# Residue replacements in a nanobody against a GAF domain-containing protein

A glutamate in a loop of the target sits at the center of this site, beside a pair of glycines and near a strand and a helix. The target is a GAF domain-containing protein from Alphaproteobacteria bacterium MarineAlpha5_Bin9, and the binder is a 123-residue nanobody. All structures and outcomes here are computational predictions, and none has been confirmed by experiment.

Target sequence: MKEIEIKIIKSFLKYKNEKTFINKLKYILKKEIGFKLFTLTVMHPNNKFVTRIYSSNTKAYQVGGEKKIPNNYWAKVTLKDKKSFIGNNKKQIEKYFYDHRIISDLGCESILNQVIVFNDKTIGTMNLLNNANHFKKKHLILTNFISKFMIPIYLNHQITMRKQ

Starting nanobody: QVQLQESGGGLVQAGGSLRLSCAASERLSSRYVVGWFRQAPGREREFLAQINWGDGRTYYAESVKDRTTISRDNAKNTVYLEMNNLNADDTGIYFCAARLYHKDGWIIIKEYWGQGTQVTVSS

Predicted starting complex, target first:
Amino acid sequence: MKEIEIKIIKSFLKYKNEKTFINKLKYILKKEIGFKLFTLTVMHPNNKFVTRIYSSNTKAYQVGGEKKIPNNYWAKVTLKDKKSFIGNNKKQIEKYFYDHRIISDLGCESILNQVIVFNDKTIGTMNLLNNANHFKKKHLILTNFISKFMIPIYLNHQITMRKQ
Amino acid sequence: QVQLQESGGGLVQAGGSLRLSCAASERLSSRYVVGWFRQAPGREREFLAQINWGDGRTYYAESVKDRTTISRDNAKNTVYLEMNNLNADDTGIYFCAARLYHKDGWIIIKEYWGQGTQVTVSS
């Protein structure tokens, strides 16, 4: 844990561009946690939509788009209460995620949503998906640490989004 | 049922600009998001920019945001991409895509892609 945290700090302080930093994080997350799908999703400044800014599988989950924020428990926990979420089985995914069939087609039955929080507001999520029961609370320790370094990236993307 | 036709590609000098058009065969509803992508030989398709058809909101990929503008003309059912300060890395096939989102905004229910237009940047 400590060595990996030092690697992340050094990588963040010296990165030249967002793409290479995210690719390094993808490698770390794959090795330390494991995932079938890794995505980054930024909340629009208007608090009504989210846009995917990165996907490890662009055929299934293409960059871009606009997803309306749902009015459900997941949104309350992650966006209002600023708490990360773990859904550990297919039933939980079906309950909260409208795209659950796409998720199931990828062979995914669990999800970890790490919130990115700045100035007491959720500005987006970092998302990992895998087989059922894959994600544990210990994984949130690492993803929560990483989330601190995502703040500048998420803010920069929000600046490019027009407020409506 | 929606057909997309890109135009405006071709040979461009390094340091120059491109202006691409994407014409839709019919009027798009407000729930469409229209985007531009590109694909260089041997590389994955890359997102460039998008515009919400309903209210004109835009979003740009970080790698091109400082030199790229997406716009629309509702009367002509057309989306435009302008990109300045071109270099050899901008060579590729440029695609437009129109994606219709469910009224609840959670999932794409229709997705249409154009055939693409080639842009080649020479020194």

Numbering is sequential along each chain and follows no antibody scheme. Each round alters the best design so far and is compared with it.

## Round 1: Arg57Thr

The binder's Arg57, in CDR2, forms a salt bridge with target Glu66 and rests against target Phe49 and Gln164. The predicted effect of Arg57Thr is unfavorable for binding, and the starting design stays. The variant has no reliable pose, but threonine is probably too short, and lacks the charge, to pair with the glutamate.

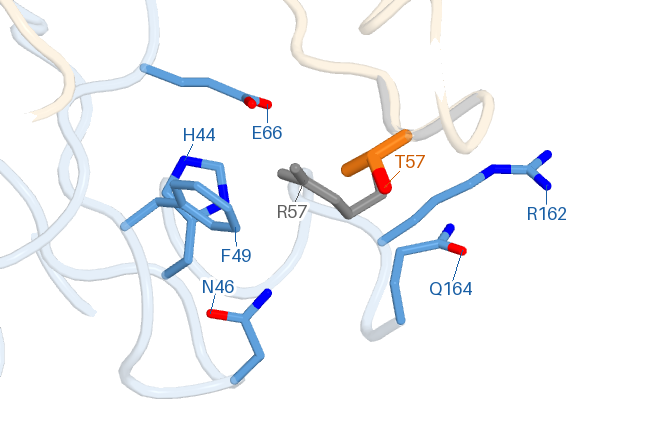
Arg57Thr overlaid on the earlier pose, with the old side chain gray, the new one orange and target residues, including Phe49, Glu66 and Gln164, blue. The close-ups each come from a single predicted structure, whose polar contacts are dashed; a bond that most other predictions lack is treated as absent in the text.

## Round 2: Tyr59Gln/Asp104Tyr

In CDR2, Tyr59 lies against target Thr51 and Met161 and hydrogen-bonds to target His157, while Asp104 in CDR3 only grazes target Lys68. Modelled binding moves downward, and both replacements are dropped. No dependable pose emerges. Glutamine may suit the methionine less well than a ring does, but the two changes cannot be separated.

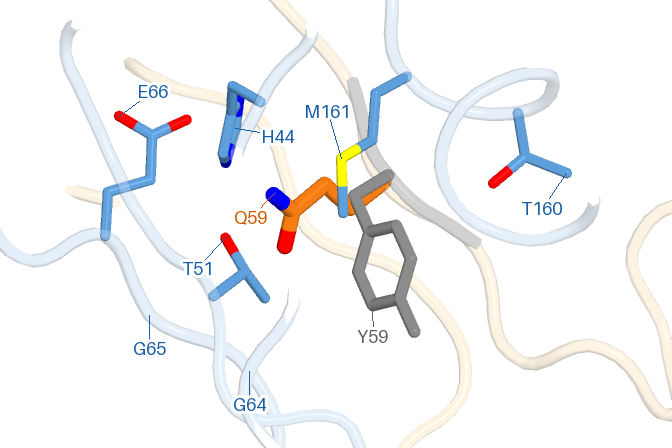
Tyr59Gln overlaid on the earlier pose, near target Thr51, Thr160 and Met161.

## Round 3: Tyr59Glu

The same tyrosine, facing target Thr51, His157 and Met161, is now replaced alone. Tyr59Glu would seem to leave predicted affinity lower, and it is discarded. The variant cannot be placed with confidence; burying a carboxylate against a largely nonpolar patch is likely to be costly.

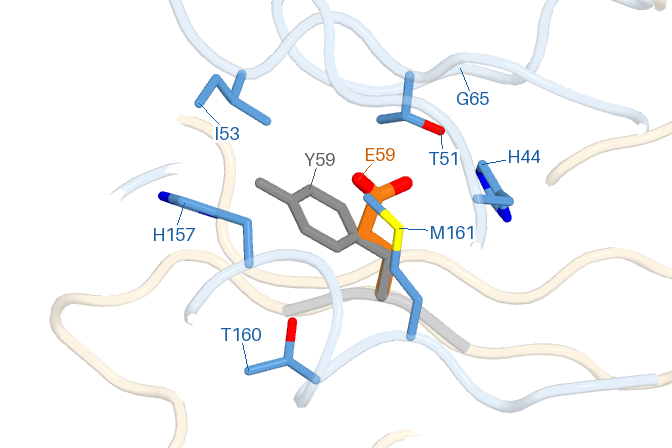
Tyr59Glu overlaid on the earlier pose, near target Thr51, His157 and Met161.

## Round 4: Arg57Ser/Trp106Phe

Arg57 supplies the salt bridge to target Glu66. Trp106, in CDR3, hydrogen-bonds to the backbone of target Lys68 and contacts that residue along with target Pro70 and Tyr98. On this prediction, the pair would make binding weaker, so neither is kept. The pose is uncertain. Serine lacks the charge and phenylalanine the indole NH, and either loss could be responsible.

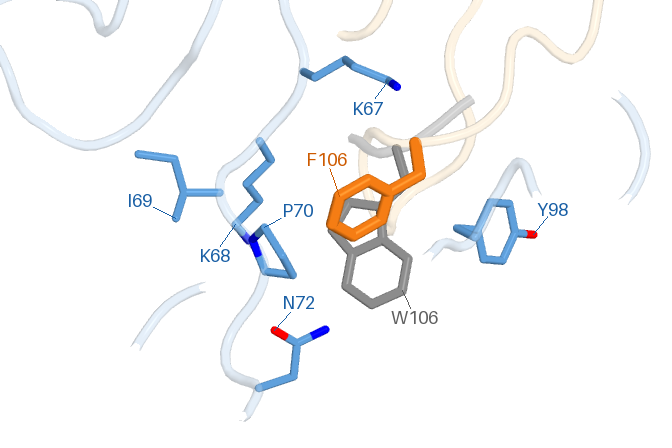
Trp106Phe overlaid on the earlier pose, near target Lys68, Pro70 and Tyr98.

## Round 5: Tyr59His

This replacement puts another aromatic ring where the binder's tyrosine meets target Thr51, His157 and Met161. Once it is introduced, the nanobody is predicted to be a weaker binder, and Tyr59 stays. No trustworthy pose results, though imidazole, like glutamate, may be too polar for this patch.

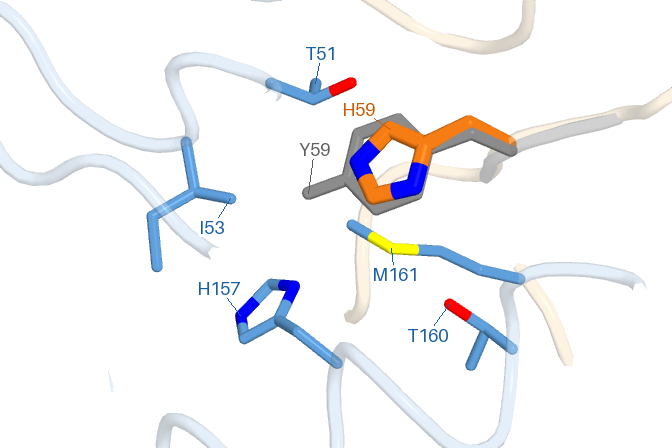
Tyr59His overlaid on the earlier pose, near target Thr51, His157 and Met161.

## Round 6: Ile107Gln

Ile107, in CDR3, touches target Tyr98 and Asp99. The computed effect of Ile107Gln is favorable for binding, and the variant becomes the best design so far. Glutamine retains the contact with Tyr98 but not with Asp99, and the binder's Arg57 gains a hydrogen bond to target His44. An amide may be better suited to this partly polar loop, although the local contacts do not clearly explain the gain.

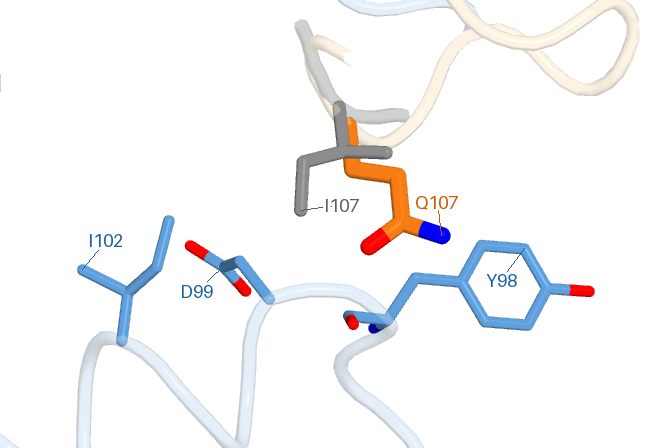
Ile107Gln beside target Tyr98, Asp99 and Ile102.

## Round 7: Asn52Ile

Asn52, in CDR2, hydrogen-bonds to target Glu66. With Asn52Ile, modelled binding moves upward, and it is carried forward with Gln107. Isoleucine now leans on Glu66. Elsewhere, binder Val33 loosens from Glu66, binder Tyr60 leaves target Thr160, and Arg57 loses its hydrogen bond to target His44. With Arg57 already pairing with the glutamate's charge, nonpolar cover for its stem may be worth more than a hydrogen bond.

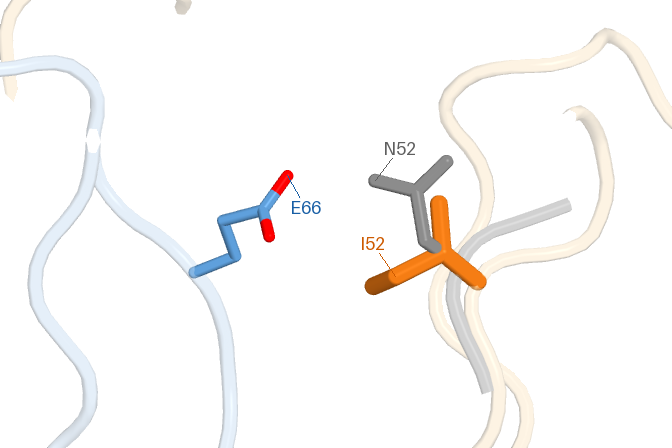
Asn52Ile beside target Glu66.

## Round 8: Gly105Glu

In the best design so far, CDR3 Gly105 only brushes target Lys67 and Tyr98. Gly105Glu appears to leave predicted affinity much lower and is set aside. The glutamate lies against Tyr98, and binder Trp106 picks up target Pro70 and Trp74. However, binder His102 loses its hydrogen bond to Tyr98, and Arg57 parts from target Phe49. These scattered shifts suggest that the loop needs glycine's flexibility to seat properly.

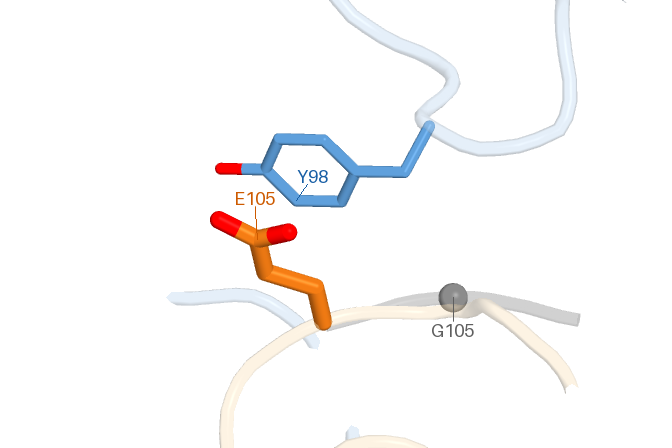
Gly105Glu beside target Tyr98, with the old binder overlaid on the new pose.

## Round 9: Tyr101Lys

The ring of CDR3 Tyr101 covers target Gly65. On this prediction, Tyr101Lys would make binding far weaker, and the tyrosine is retained. The pose is unreliable. Glycine leaves flat backbone exposed, which a ring probably covers better than a flexible, charged chain.

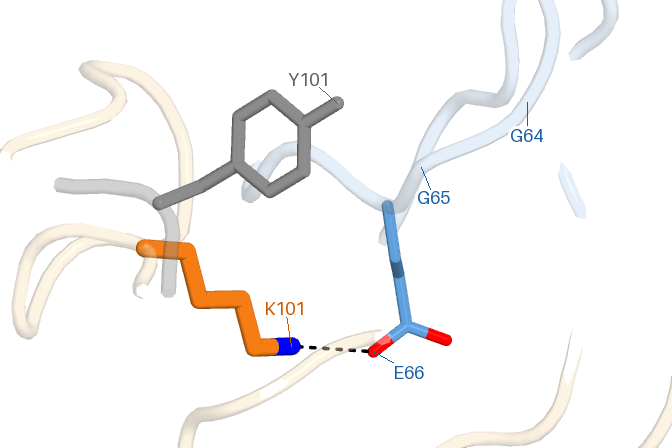
Tyr101Lys near target Gly64, Gly65 and Glu66.

## Round 10: Arg99Tyr

Arg99, in CDR3, now makes only light contact with the target loop from Gln62 to Gly65. With Arg99Tyr, the nanobody is expected to be a much weaker binder, so the replacement is rejected. No firm pose is found, and such faint contacts do not explain the loss. Arginine may help to shape CDR3, or a rigid ring may not fit.

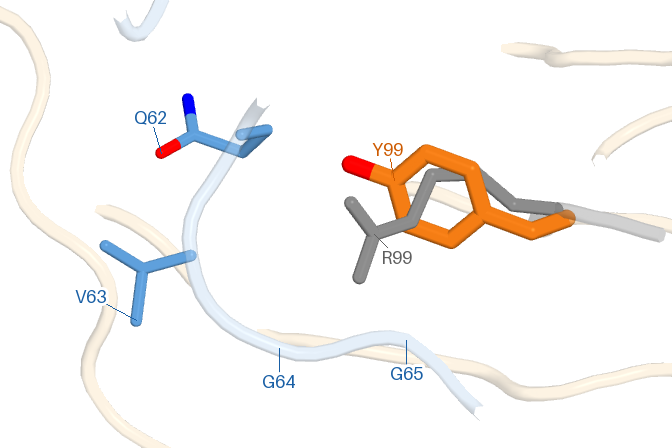
Arg99Tyr overlaid on the earlier pose, near target Gln62, Val63, Gly64 and Gly65.

## Round 11: Asp55Gly/Tyr59Val

Asp55, in CDR2, has no lasting target contact. Tyr59 at this stage touches target Thr51, Ile53, His157 and Met161 and hydrogen-bonds to His157. The predicted effect of the pair is favorable, and both join Ile52 and Gln107 in the best design so far.

Valine keeps the contacts with Thr51 and Met161, Gly55 grazes target Gln164, and Arg57 settles against target His44. The binder's framework residues Glu62 and Lys65 lose their hydrogen bonds to target Asn156. A compact nonpolar side chain may fit where polar ones did not, and glycine may relax the CDR2 turn, but neither replacement can be credited alone.

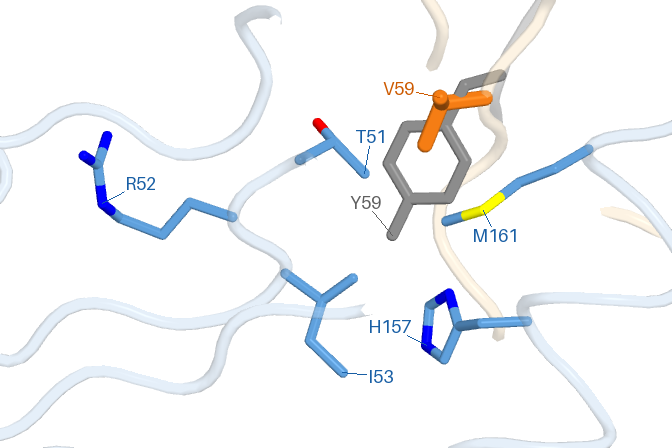
Tyr59Val beside target Thr51, Ile53, His157 and Met161.

## Round 12: Thr58Gly

Thr58, in CDR2, skims target Thr160, Met161, Arg162 and Gln164. Modelled binding falls sharply with Thr58Gly, which is not kept. The variant has no dependable pose. Since its contacts are slight, threonine may serve mainly to stiffen the backbone between binder Arg57 and Val59.

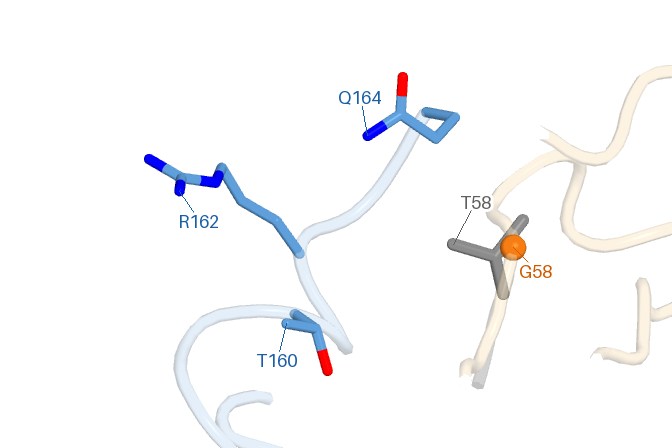
Thr58Gly overlaid on the earlier pose, near target Thr160, Arg162 and Gln164.

## Round 13: Arg99Trp

The binder's Arg99 now just reaches target Gln62 and Val63. Arg99Trp would seem to leave predicted affinity much lower, and arginine stays. The pose is again uncertain. The results with both tryptophan and tyrosine suggest a need for arginine's charge or flexibility that the contacts do not reveal.

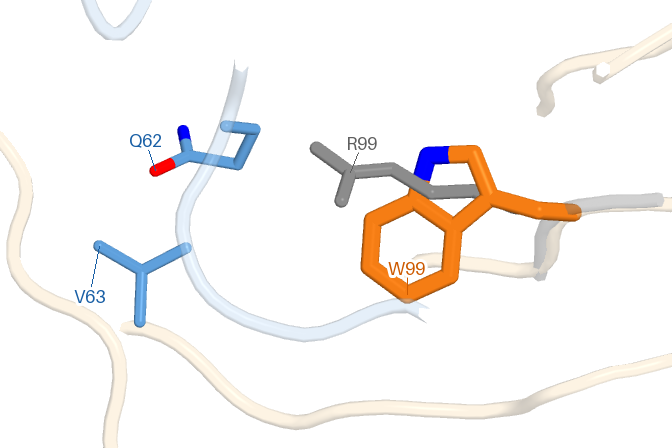
Arg99Trp overlaid on the earlier pose, near target Gln62 and Val63.

## Round 14: Val59Ile

The binder's Val59 sits against target Thr51 and Met161, and isoleucine adds one carbon. On this prediction, Val59Ile would make binding far weaker, so valine remains. Isoleucine keeps Thr51 but loses Met161, while the backbone of binder Thr58 hydrogen-bonds to target Gln164 and binder Glu62 and Lys65 regain their bonds to target Asn156. Since the larger tyrosine also reached Met161, shape probably matters here more than size alone.

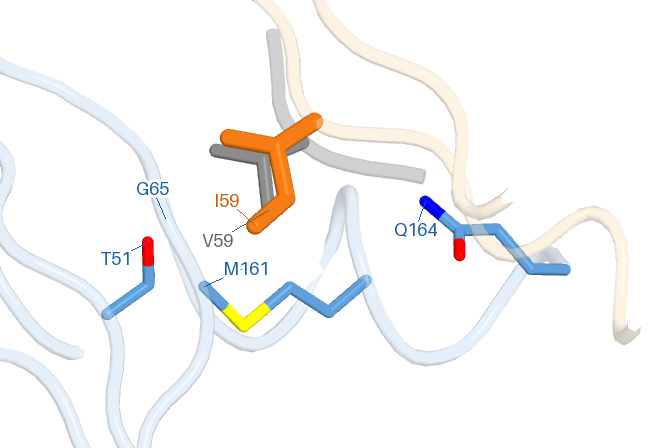
Val59Ile near target Thr51, Gly65, Met161 and Gln164.

## Round 15: Gly56Tyr

Gly56, in CDR2, makes no consistent contact with the target. Once Gly56Tyr is introduced, the nanobody is predicted to bind much more weakly, and the change is dropped. Tyrosine only grazes target Gln164, and binder Glu62 comes away from target Glu18. The contacts explain little; the turn may need a backbone conformation that favors glycine.

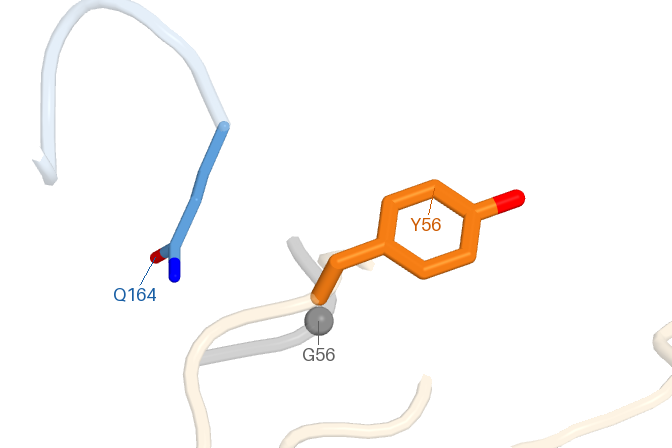
Gly56Tyr near target Gln164, with the old binder overlaid on the new pose.

## Round 16: Val33Ser

Val33, in CDR1, lightly touches target Gly65 and Glu66. The computed effect of Val33Ser is strongly unfavorable, and valine is retained. No reliable pose is obtained. Valine may provide nonpolar support for neighboring binder side chains that a small hydroxyl cannot.

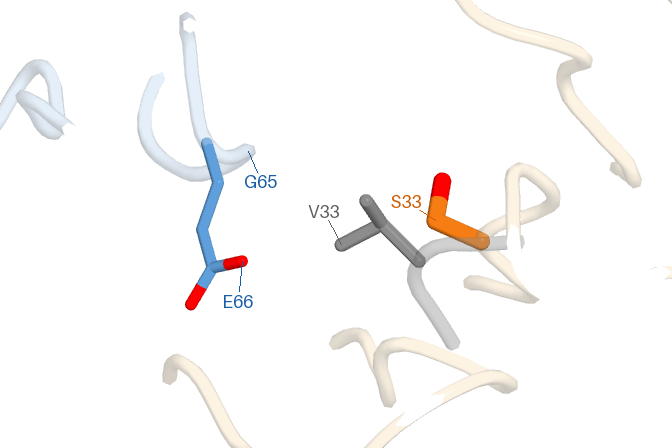
Val33Ser near target Gly65 and Glu66.

## Round 17: Arg57Lys

Arg57 lies against target His44 and Phe49 while forming its salt bridge with target Glu66. With Arg57Lys, which preserves the charge, modelled binding moves steeply downward, and arginine stays. The pose is uncertain. Together with the threonine and serine variants, this suggests that the site needs the reach and flat guanidinium group of arginine as well as its charge.

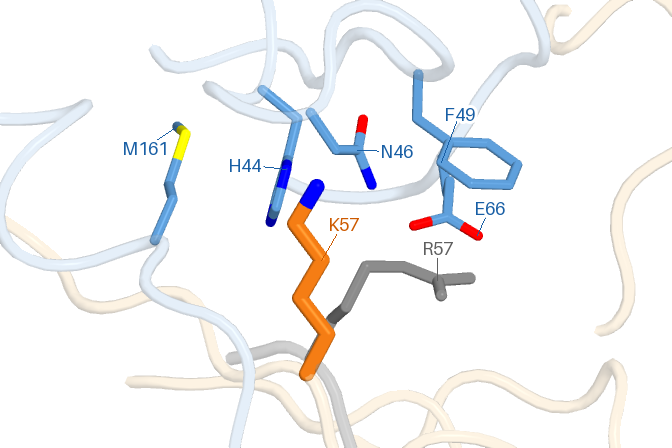
Arg57Lys overlaid on the earlier pose, near target His44, Phe49 and Glu66.

## The final design

The best design overall comes from round 11 and carries Asn52Ile/Asp55Gly/Tyr59Val/Ile107Gln. It is predicted to bind far better than the starting nanobody, and its interface is modelled with confidence.

Final nanobody: QVQLQESGGGLVQAGGSLRLSCAASERLSSRYVVGWFRQAPGREREFLAQIIWGGGRTVYAESVKDRTTISRDNAKNTVYLEMNNLNADDTGIYFCAARLYHKDGWQIIKEYWGQGTQVTVSS

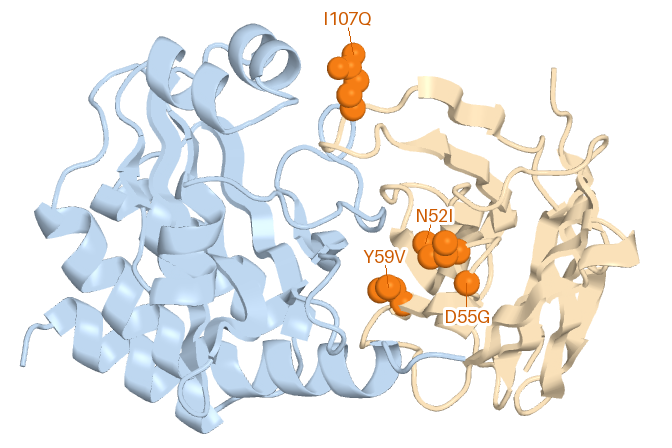
The whole final complex, with the target pale blue, the binder pale orange and the side chains that differ from the start as orange spheres.

## What this target wants from a binder

The predictions favor an interface centered on the target loop from Gln62 to Glu66. The binder's Arg57 pairs with Glu66 and rests on target His44 and Phe49, Ile52 gives the glutamate nonpolar cover, and the Tyr101 ring lies over target Gly65. Binder Phe37, Phe47 and Gln50, none of them varied, line the same loop.

On one flank, target Thr51 and Met161 appear to suit valine at binder position 59, tested together with Gly55. On the other, binder His102 and Asp104 meet target Tyr98, and glutamine is favored over isoleucine at 107. Binder Trp106, never replaced alone, ends up among target Val50 to Arg52, Tyr61, Gly65 to Lys67 and Asp99.

The predictions disfavor shorter side chains or lysine at binder position 57, glutamate, histidine or isoleucine at 59, aromatic rings at 99 and lysine at 101. They also favor keeping the binder's Val33, Gly56, Thr58 and Gly105, which make little direct contact but may hold the binding loops in shape.